Side-chain recognition between a minibinder and a Gemella HNH endonuclease

Target, an HNH endonuclease from Gemella (possibly one domain of the protein): MSVLFGQIGRYYFIIEYFIKKGGGCILKTCSYCKKIHDKSLNCKPKREYYRDKNNRYSKSKDYLNVIKSNRWKKLSRLIKDLDNNQCLVCRSCGLVSPNSLEVHHIEKVRENLENAFDKDNLITLCIFHHKQAENGTITRDELTQLIWQYREDDINNDIMTI

Starting binder, a 66-residue minibinder: SAEERRERILDRLSALSMDLSREFIEAVAAGLPERKARRVRRRLREARTASSLRGIRRYLLATIMQ

The two are predicted to dock like this:
């Protein structure tokens, strides 16, 4: 506990140092909420705007090209295998996964087409938890923690079992 | 909320170049327990895109900013 407390201070120093290297805080009038705040702040009106836009974008040509590709078919099978054919949210709650599983993009294809095929951006979810991930009830941080927690040994298992 | 603070910081760190992002990740990993540091460094060696580095930064912030 005391060691972790000292490390937290070090982490905040590191974060501040690199934020300054990335350009610092820039105050601007926000186009969404009309208040003055840092231009990188995702205020509630801005989050709502992009949530609505993401719903339309998930039906876009880029999204469809991704999910129809042979690369996606192979990767989505790999992701389900990495997740042991379980919804990782169900697993975290001690629930039995339903039969219908989907592979969810933690960051949407619209936000970053380049990570659309990145396994660290992909998680196996049941339909129910997929909807909760889409509407933000389950956060991106929570989903990221789940894949890192459950997949560590799977990355090395083929090597270690040989 | 803690989640909003983490997202704000993650977005601010998105302005970093690939090289600075790697430096940030290494600096944070140096203070992590050995198991977590090893995992992070492995993922860092495999990362080829800004998006892969963003995923690592998201994990790190979620881990250190509880």
């Amino acid at each position: 506990m005391s060691v972790l407390f000292g490390q937290i201070g070090r982490y905040y120093f590191i974060i501040e140092y690199f934020i300054k290297k990335g350009g610092g805080c820039i105050l601007k009038t926000c186009s969404y909420c009309k208040k003055i705040h840092d231009k990188s702040l995702n205020c509630k009106p801005k989050r709502e705007y992009y949530r609505d836009k993401n719903n339309r974008y998930s039906k876009s040509k880029d999204y469809l090209n991704v999910i129809k590709s042979n690369r996606w078919k192979k990767l989505s099978r790999l992701i389900k295998d990495l997740d042991n054919n379980q919804c990782l949210v169900c697993r975290s709650c001690g629930l039995v996964s339903p039969n219908s599983l989907e592979v969810h993009h933690i960051e949407k294809v619209r936000e970053n087409l380049e990570n659309a095929f990145d396994k660290d951006n992909l998680i196996t979810l049941c339909i129910f938890h997929h909807k909760q991930a889409e509407n933000g009830t389950i956060t991106r941080d929570e989903l990221t923690q789940l894949i890192w927690q459950y997949r560590e040994d799977d990355i090395n298992n083929d090597i270690m079992t040989i | 909320s803690a989640e909003e603070r983490r997202e704000r910081i993650l977005d601010r760190l998105s302005a970093l170049s690939m090289d600075l992002s790697r430096e940030f990740i290494e600096a944070v990993a140096a203070g992590l327990p050995e198991r977590k540091a090893r995992r992070v460094r492995r993922r860092l060696r495999e990362a080829r895109t800004a998006s892969s580095l963003r995923g690592i930064r998201r994990y790190l912030l979620a881990t250190i900013m509880q």

The site was largely helical. On the target, it included a stretch rich in aromatic and aliphatic residues from Y11 to I19, a polar region from E107 to N121, and a helix bearing R140, D141, Q145 and W148. All structures and binding effects described here were predicted by computation, and none was measured. Each candidate was compared with the reference, the best design up to that point. The first reference was the starting binder, which could not be placed on the target with confidence.

1. F24->Y added a hydroxyl to an aromatic ring in the binder's second helix, where no contacts could yet be assigned. With this mutation, the binder likely ranked below the reference. Its placement remained uncertain, so any penalty for burying the hydroxyl was conjecture.

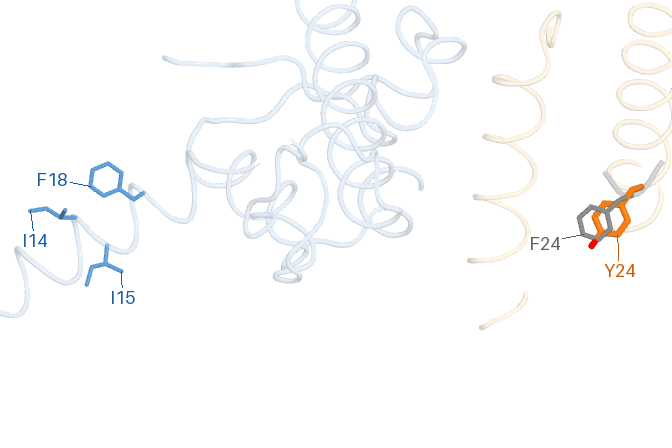
F24->Y beside target I14, I15 and F18, with the old side chain in gray, the new one in orange and target residues in blue. Dashes in these pictures mark polar contacts in a single prediction; the discussion ignores those that don't recur across predictions.

2. F24->I exchanged the same ring for a smaller, branched side chain. The predicted effect on affinity was detrimental. Again no dependable pose emerged. Taken together, the two mutations suggested a preference for a large, wholly nonpolar ring.

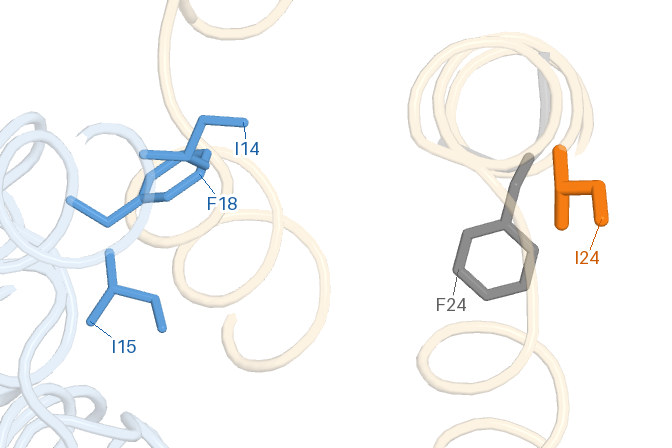
F24->I with target I14, I15 and F18.

3. L32->I moved a side-chain branch in the loop after the binder's second helix, whose partners were likewise unknown. It left the design an equally good binder in the calculation and was not kept. The pose stayed unresolved, and the similar size and hydrophobicity may have made the residues interchangeable.

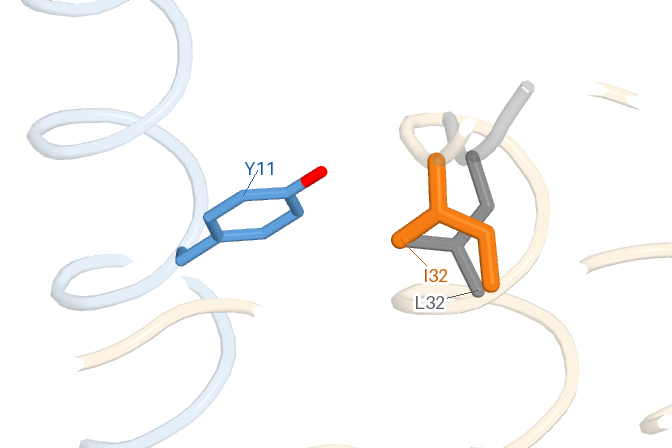
L32->I near target Y11.

4. E23->D shortened an acidic side chain, with no established contacts, in the binder's second helix. Applied to the reference, it was predicted to disfavor binding. No reliable interface appeared, although aspartate's poorer tendency to form helices offered a possible cause.

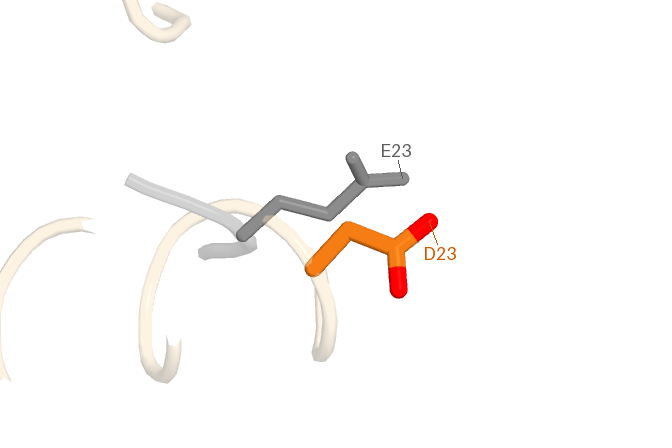
E23->D, with the old binder laid onto the new pose and no target residue near enough to draw.

5. S51->K put a long cation in place of a small hydroxyl group in the binder's fourth helix, also without known partners. The computed outcome against the reference was negative for binding. The candidate had no trustworthy placement from which to read a reason.

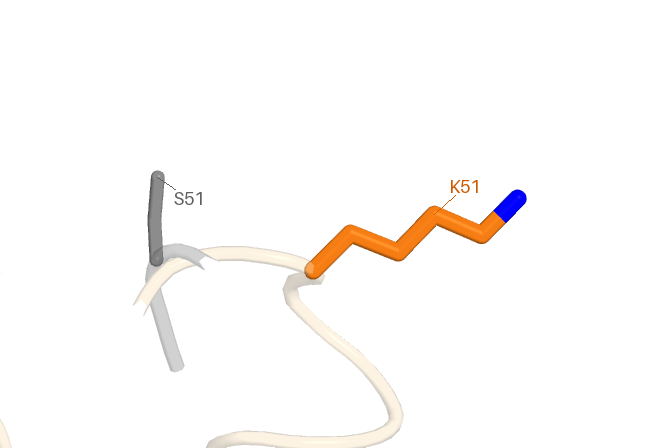
S51->K, with the old binder superposed on the new pose and no target residue in drawing range.

6. A27->E introduced bulk and charge into the binder's second helix, at an alanine whose contacts were undetermined. The resulting binder likely ranked below the reference. Its position was still in doubt, leaving crowding and charge burial as untested explanations.

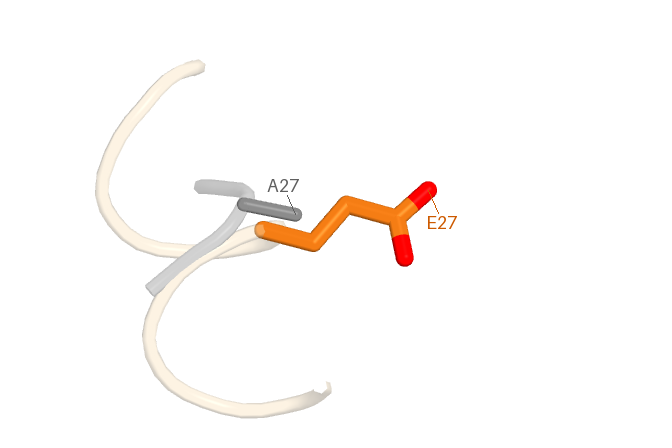
A27->E, with the old binder overlaid on the new pose and no target residue close enough to show.

7. K36->M removed a positive charge from the binder's third helix, where the lysine had no assignable partner. The expected effect on affinity was beneficial, and the candidate became the reference. An interface could now be described, yet M36 made no consistent contact with the target. The gain was presumably indirect, perhaps arising in the binder's own packing.

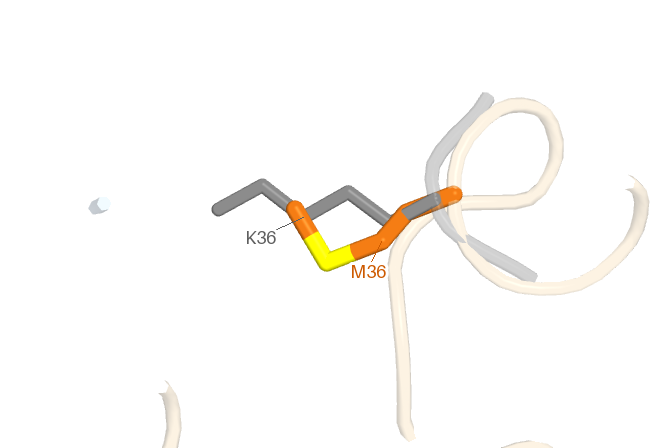
K36->M, with no target residue near enough to draw.

8. R12->V changed an arginine in the binder's first helix that lay against target I19 and formed a salt bridge with target D38. It left the design a weaker binder by prediction, and the pose became uncertain. Valine probably lacked the reach and charge to serve both a nonpolar and an acidic partner.

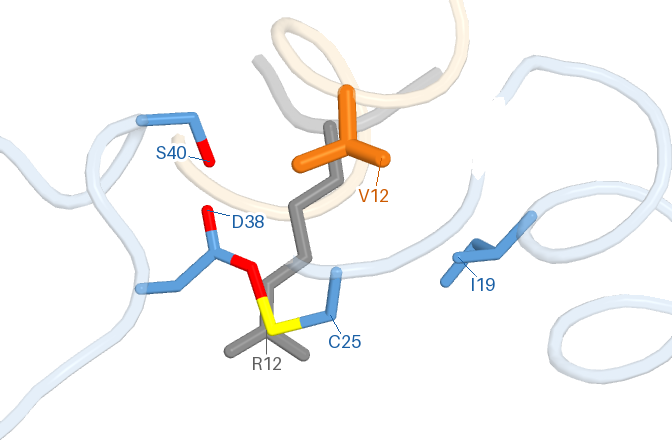
R12->V with target I19, C25, D38 and S40.

9. V28->A trimmed a residue in the binder's second helix that rested on target Y11. In the model, it disfavored binding. The complex was no longer well defined, plausibly because the missing methyl groups had supported packing around the tyrosine or within the binder.

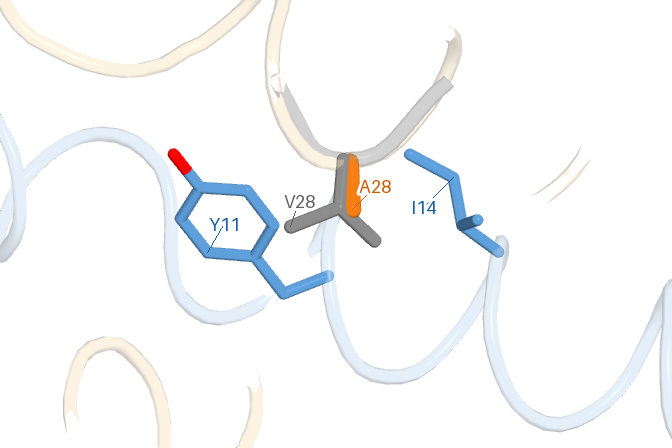
V28->A beside target Y11 and I14.

10. I64->T placed a hydroxyl in the binder's fourth helix, where isoleucine had packed against target Y11. The computed outcome was strongly negative for binding. No credible pose survived. Threonine retained the branching but was smaller and more polar, likely a poor match for this hydrophobic contact.

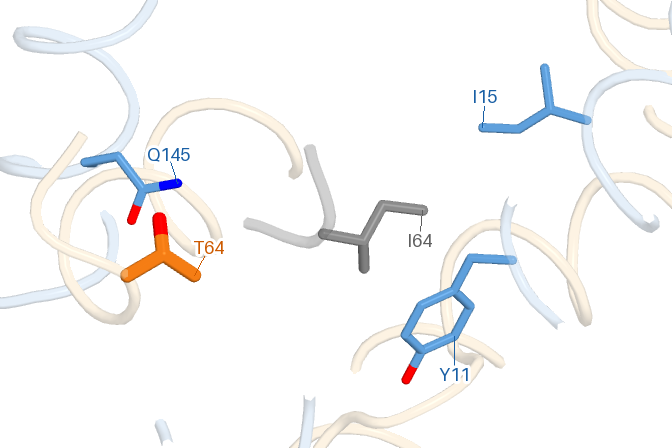
I64->T, with the variant laid onto the earlier design's pose, near target Y11, I15 and Q145.

11. Y59->M replaced a ring in the binder's fourth helix that leaned on target Q145 and W148. With methionine there, the binder likely ranked below the reference. It could not be positioned reliably, suggesting that a flexible chain substituted poorly for a flat aromatic surface beside the tryptophan.

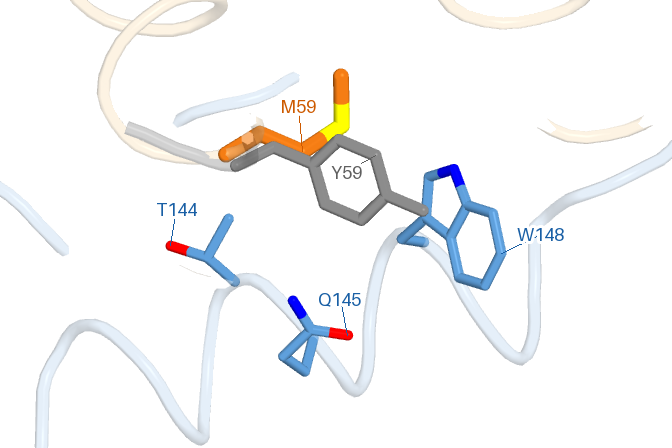
Y59->M with target T144, Q145 and W148.

12. D11->E lengthened an acidic residue in the binder's first helix that only grazed target N42. The modelled effect on affinity was detrimental, and confidence in the pose was lost. So marginal a contact did not explain the result.

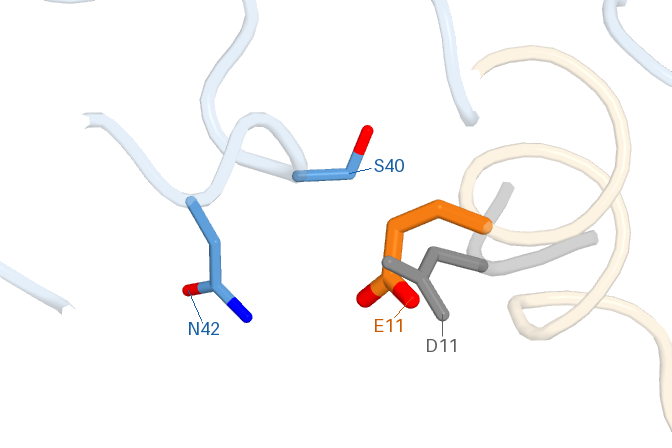
D11->E near target S40 and N42.

13. G55->L added a side chain to the binder's fourth helix at a glycine that had no persistent target contact. It left the design a much stronger binder in the prediction and was carried forward. L55 packed against target E107, N115, D118, D120 and N121, and binder S52 gained a hydrogen bond to target D118. Binder E3 no longer lay close to the like charge of target D141, while binder S51 lost its packing on target N115. Leucine probably filled vacant space among these polar side chains, and may also have steadied the helix.

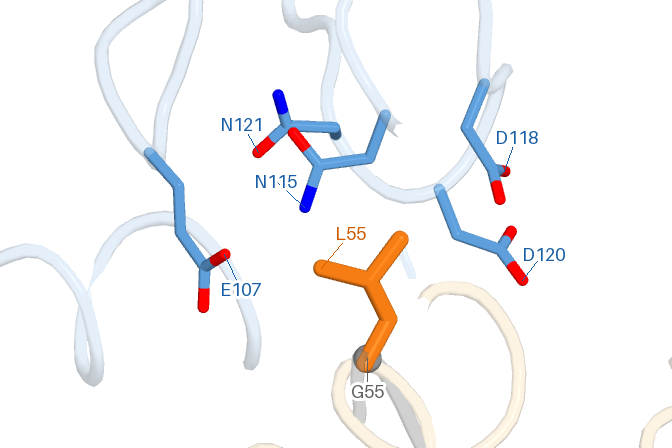
G55->L among target E107, N115, D118, D120 and N121.

14. I64->V took one carbon from the binder residue resting on target Y11. Applied to the reference, it was computed to be binding-neutral and was not adopted. V64 preserved the contact. Since valine and threonine are similar in size, the earlier loss with threonine more likely reflected polarity, although the reference had changed in between.

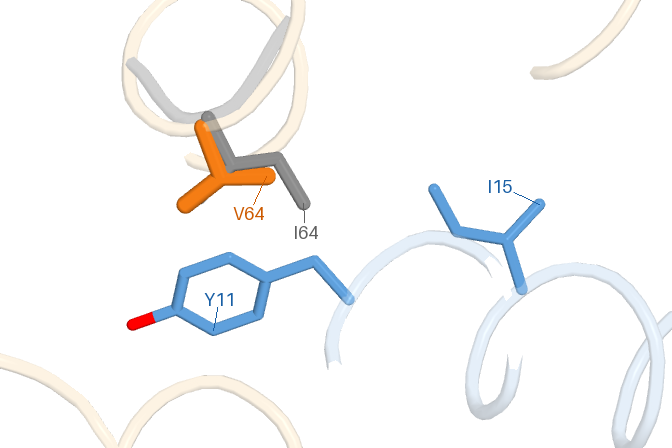
I64->V with target Y11 and I15.

15. R39->M altered an arginine in the binder's third helix that packed on target W148 and E152 and hydrogen-bonded to the W148 backbone. The computed outcome was flat for binding, and arginine stayed. M39 kept the packing without the hydrogen bond, while binder I56 replaced binder V40 against the tryptophan. A long side chain covering this surface apparently mattered more than its charge.

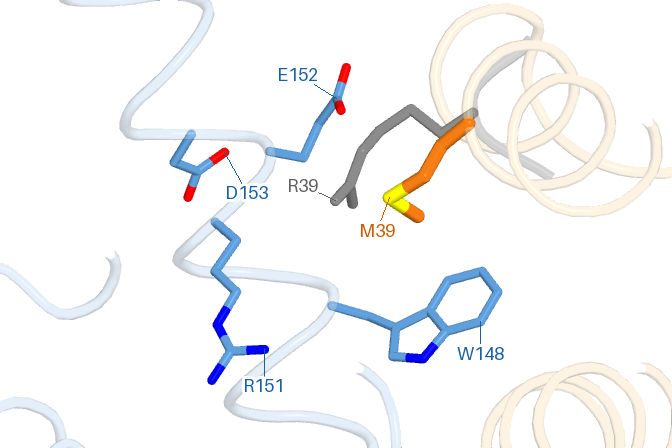
R39->M with target W148, R151, E152 and D153.

16. L61->I shifted the branch of a residue in the binder's fourth helix that touched target I15. The binder then likely ranked far below the reference. I61 still met target I15, and binder L13 lost target F18, but binder R8 gained packing on target L41 and binder R39 a salt bridge with target E152. These exchanges did not account for so large a decline. Branching next to the backbone may have strained the helix or its packing.

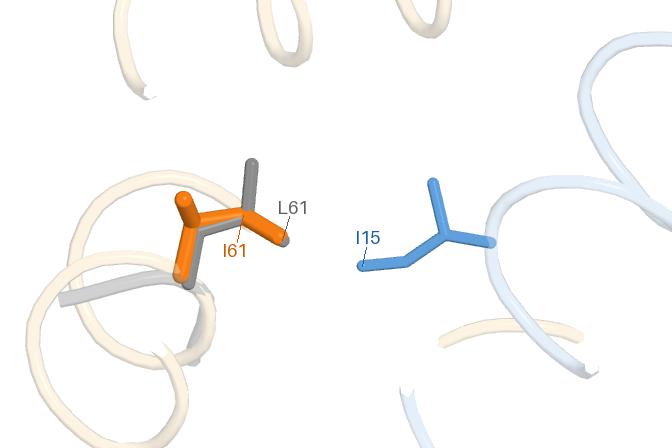
L61->I against target I15.

17. L16->F enlarged a residue in the loop after the binder's first helix, where leucine packed on target F18. The predicted effect on affinity was detrimental. F16 reached target F18, I19 and G22, and binder L20 also met F18. However, binder L13 lost target F18 and I19, and binder R12 lost I19. Binder E3 gained a hydrogen bond to the backbone of target R140 but approached the like-charged target D141. The ring seemed to win its contacts by displacing its neighbors.

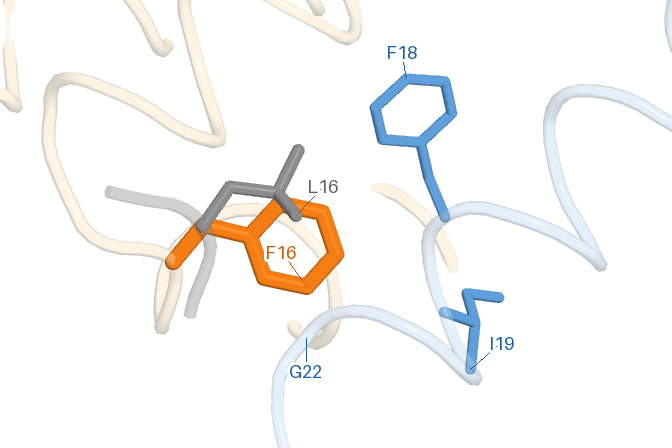
L16->F with target F18, I19 and G22.

18. R58->K exchanged one cation for another in the binder's fourth helix. The arginine formed salt bridges with target E107 and D141 and packed against target E107, T144 and R140, despite the latter's like charge. The mutation left the design a far weaker binder by computation, with no secure pose. Charge alone was evidently insufficient, probably because lysine could not span both acids as the broad guanidinium group did.

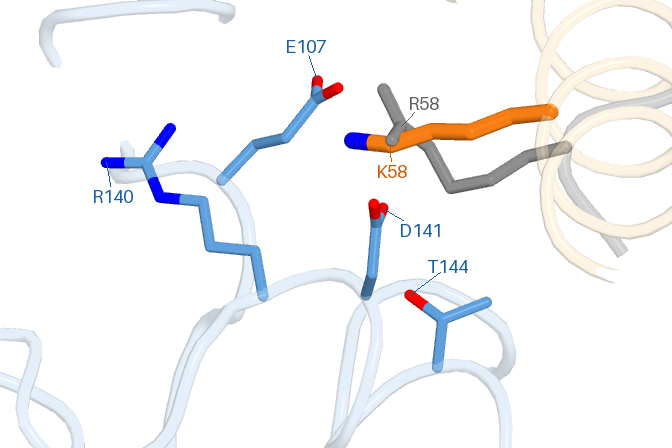
R58->K among target E107, R140, D141 and T144.

19. G31->A added a methyl group at the end of the binder's second helix, where the glycine backbone hydrogen-bonded to target Y11. It was predicted to favor binding and was retained. A31 kept that bond and packed on target R10 and Y11. Binder L32 took over from binder V28 against the tyrosine, while binder A27 lost a backbone hydrogen bond to target R10 and binder P33 left target V3. The methyl likely improved the local fit and stabilized the helix end.

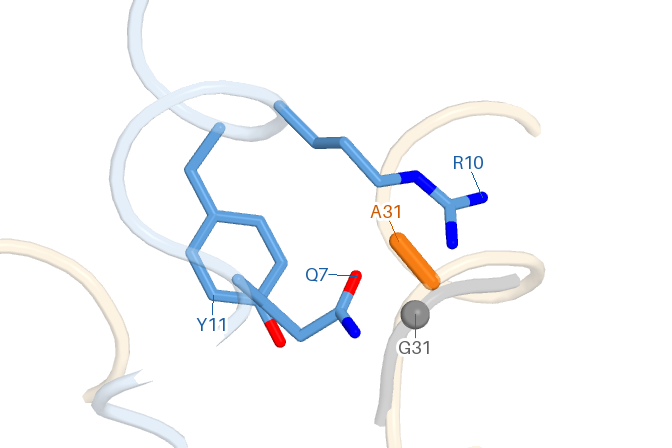
G31->A with target Q7, R10 and Y11.

The best design overall combined K36->M, G55->L and G31->A. It was predicted to bind far better than the starting binder, with a confidently modelled interface.

Final binder: SAEERRERILDRLSALSMDLSREFIEAVAAALPERMARRVRRRLREARTASSLRLIRRYLLATIMQ

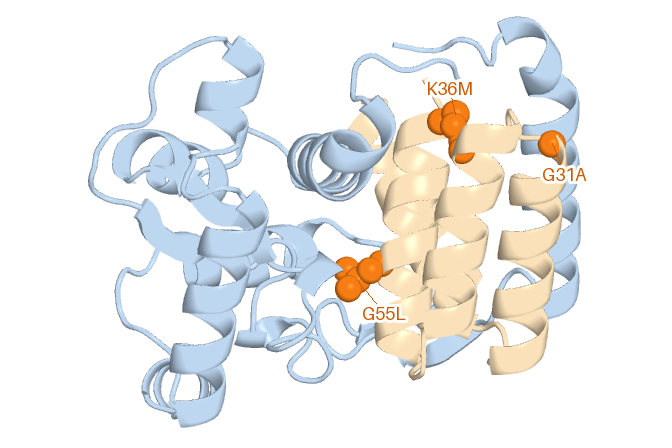
The whole final complex, with the target in pale blue, the binder in pale orange and the side chains that differ from the start as orange spheres.

The predictions favored closely fitted nonpolar side chains along the target's Y11 to I19 stretch. Binder A31, L32 and I64 surrounded target Y11, with valine an acceptable alternative at 64. Binder L61 met target I15, while L13 and L16 covered target F18. In the final model, binder F24 packed on target I14, I15 and F18, and binder A27 on target I14, consistent with the early preferences for a plain ring and a small residue there.

Elsewhere, the predictions favored leucine over glycine at binder position 55, against the polar region around target D118, and serine over lysine at 51, which finally hydrogen-bonded to target N112 and E114. They favored arginine at 58 between target E107 and D141, and at 12 beside target D38. Target W148 was best served by the ring of binder Y59 and a long side chain at 39. Methionine was preferred to lysine at 36 without a steady target contact. The changes to avoid, on this computed evidence, were polarity at 24 or 64, extra bulk at 16, bulk and charge at 27, trimming at 28, and the seemingly conservative exchanges D11->E, E23->D, L61->I and R58->K.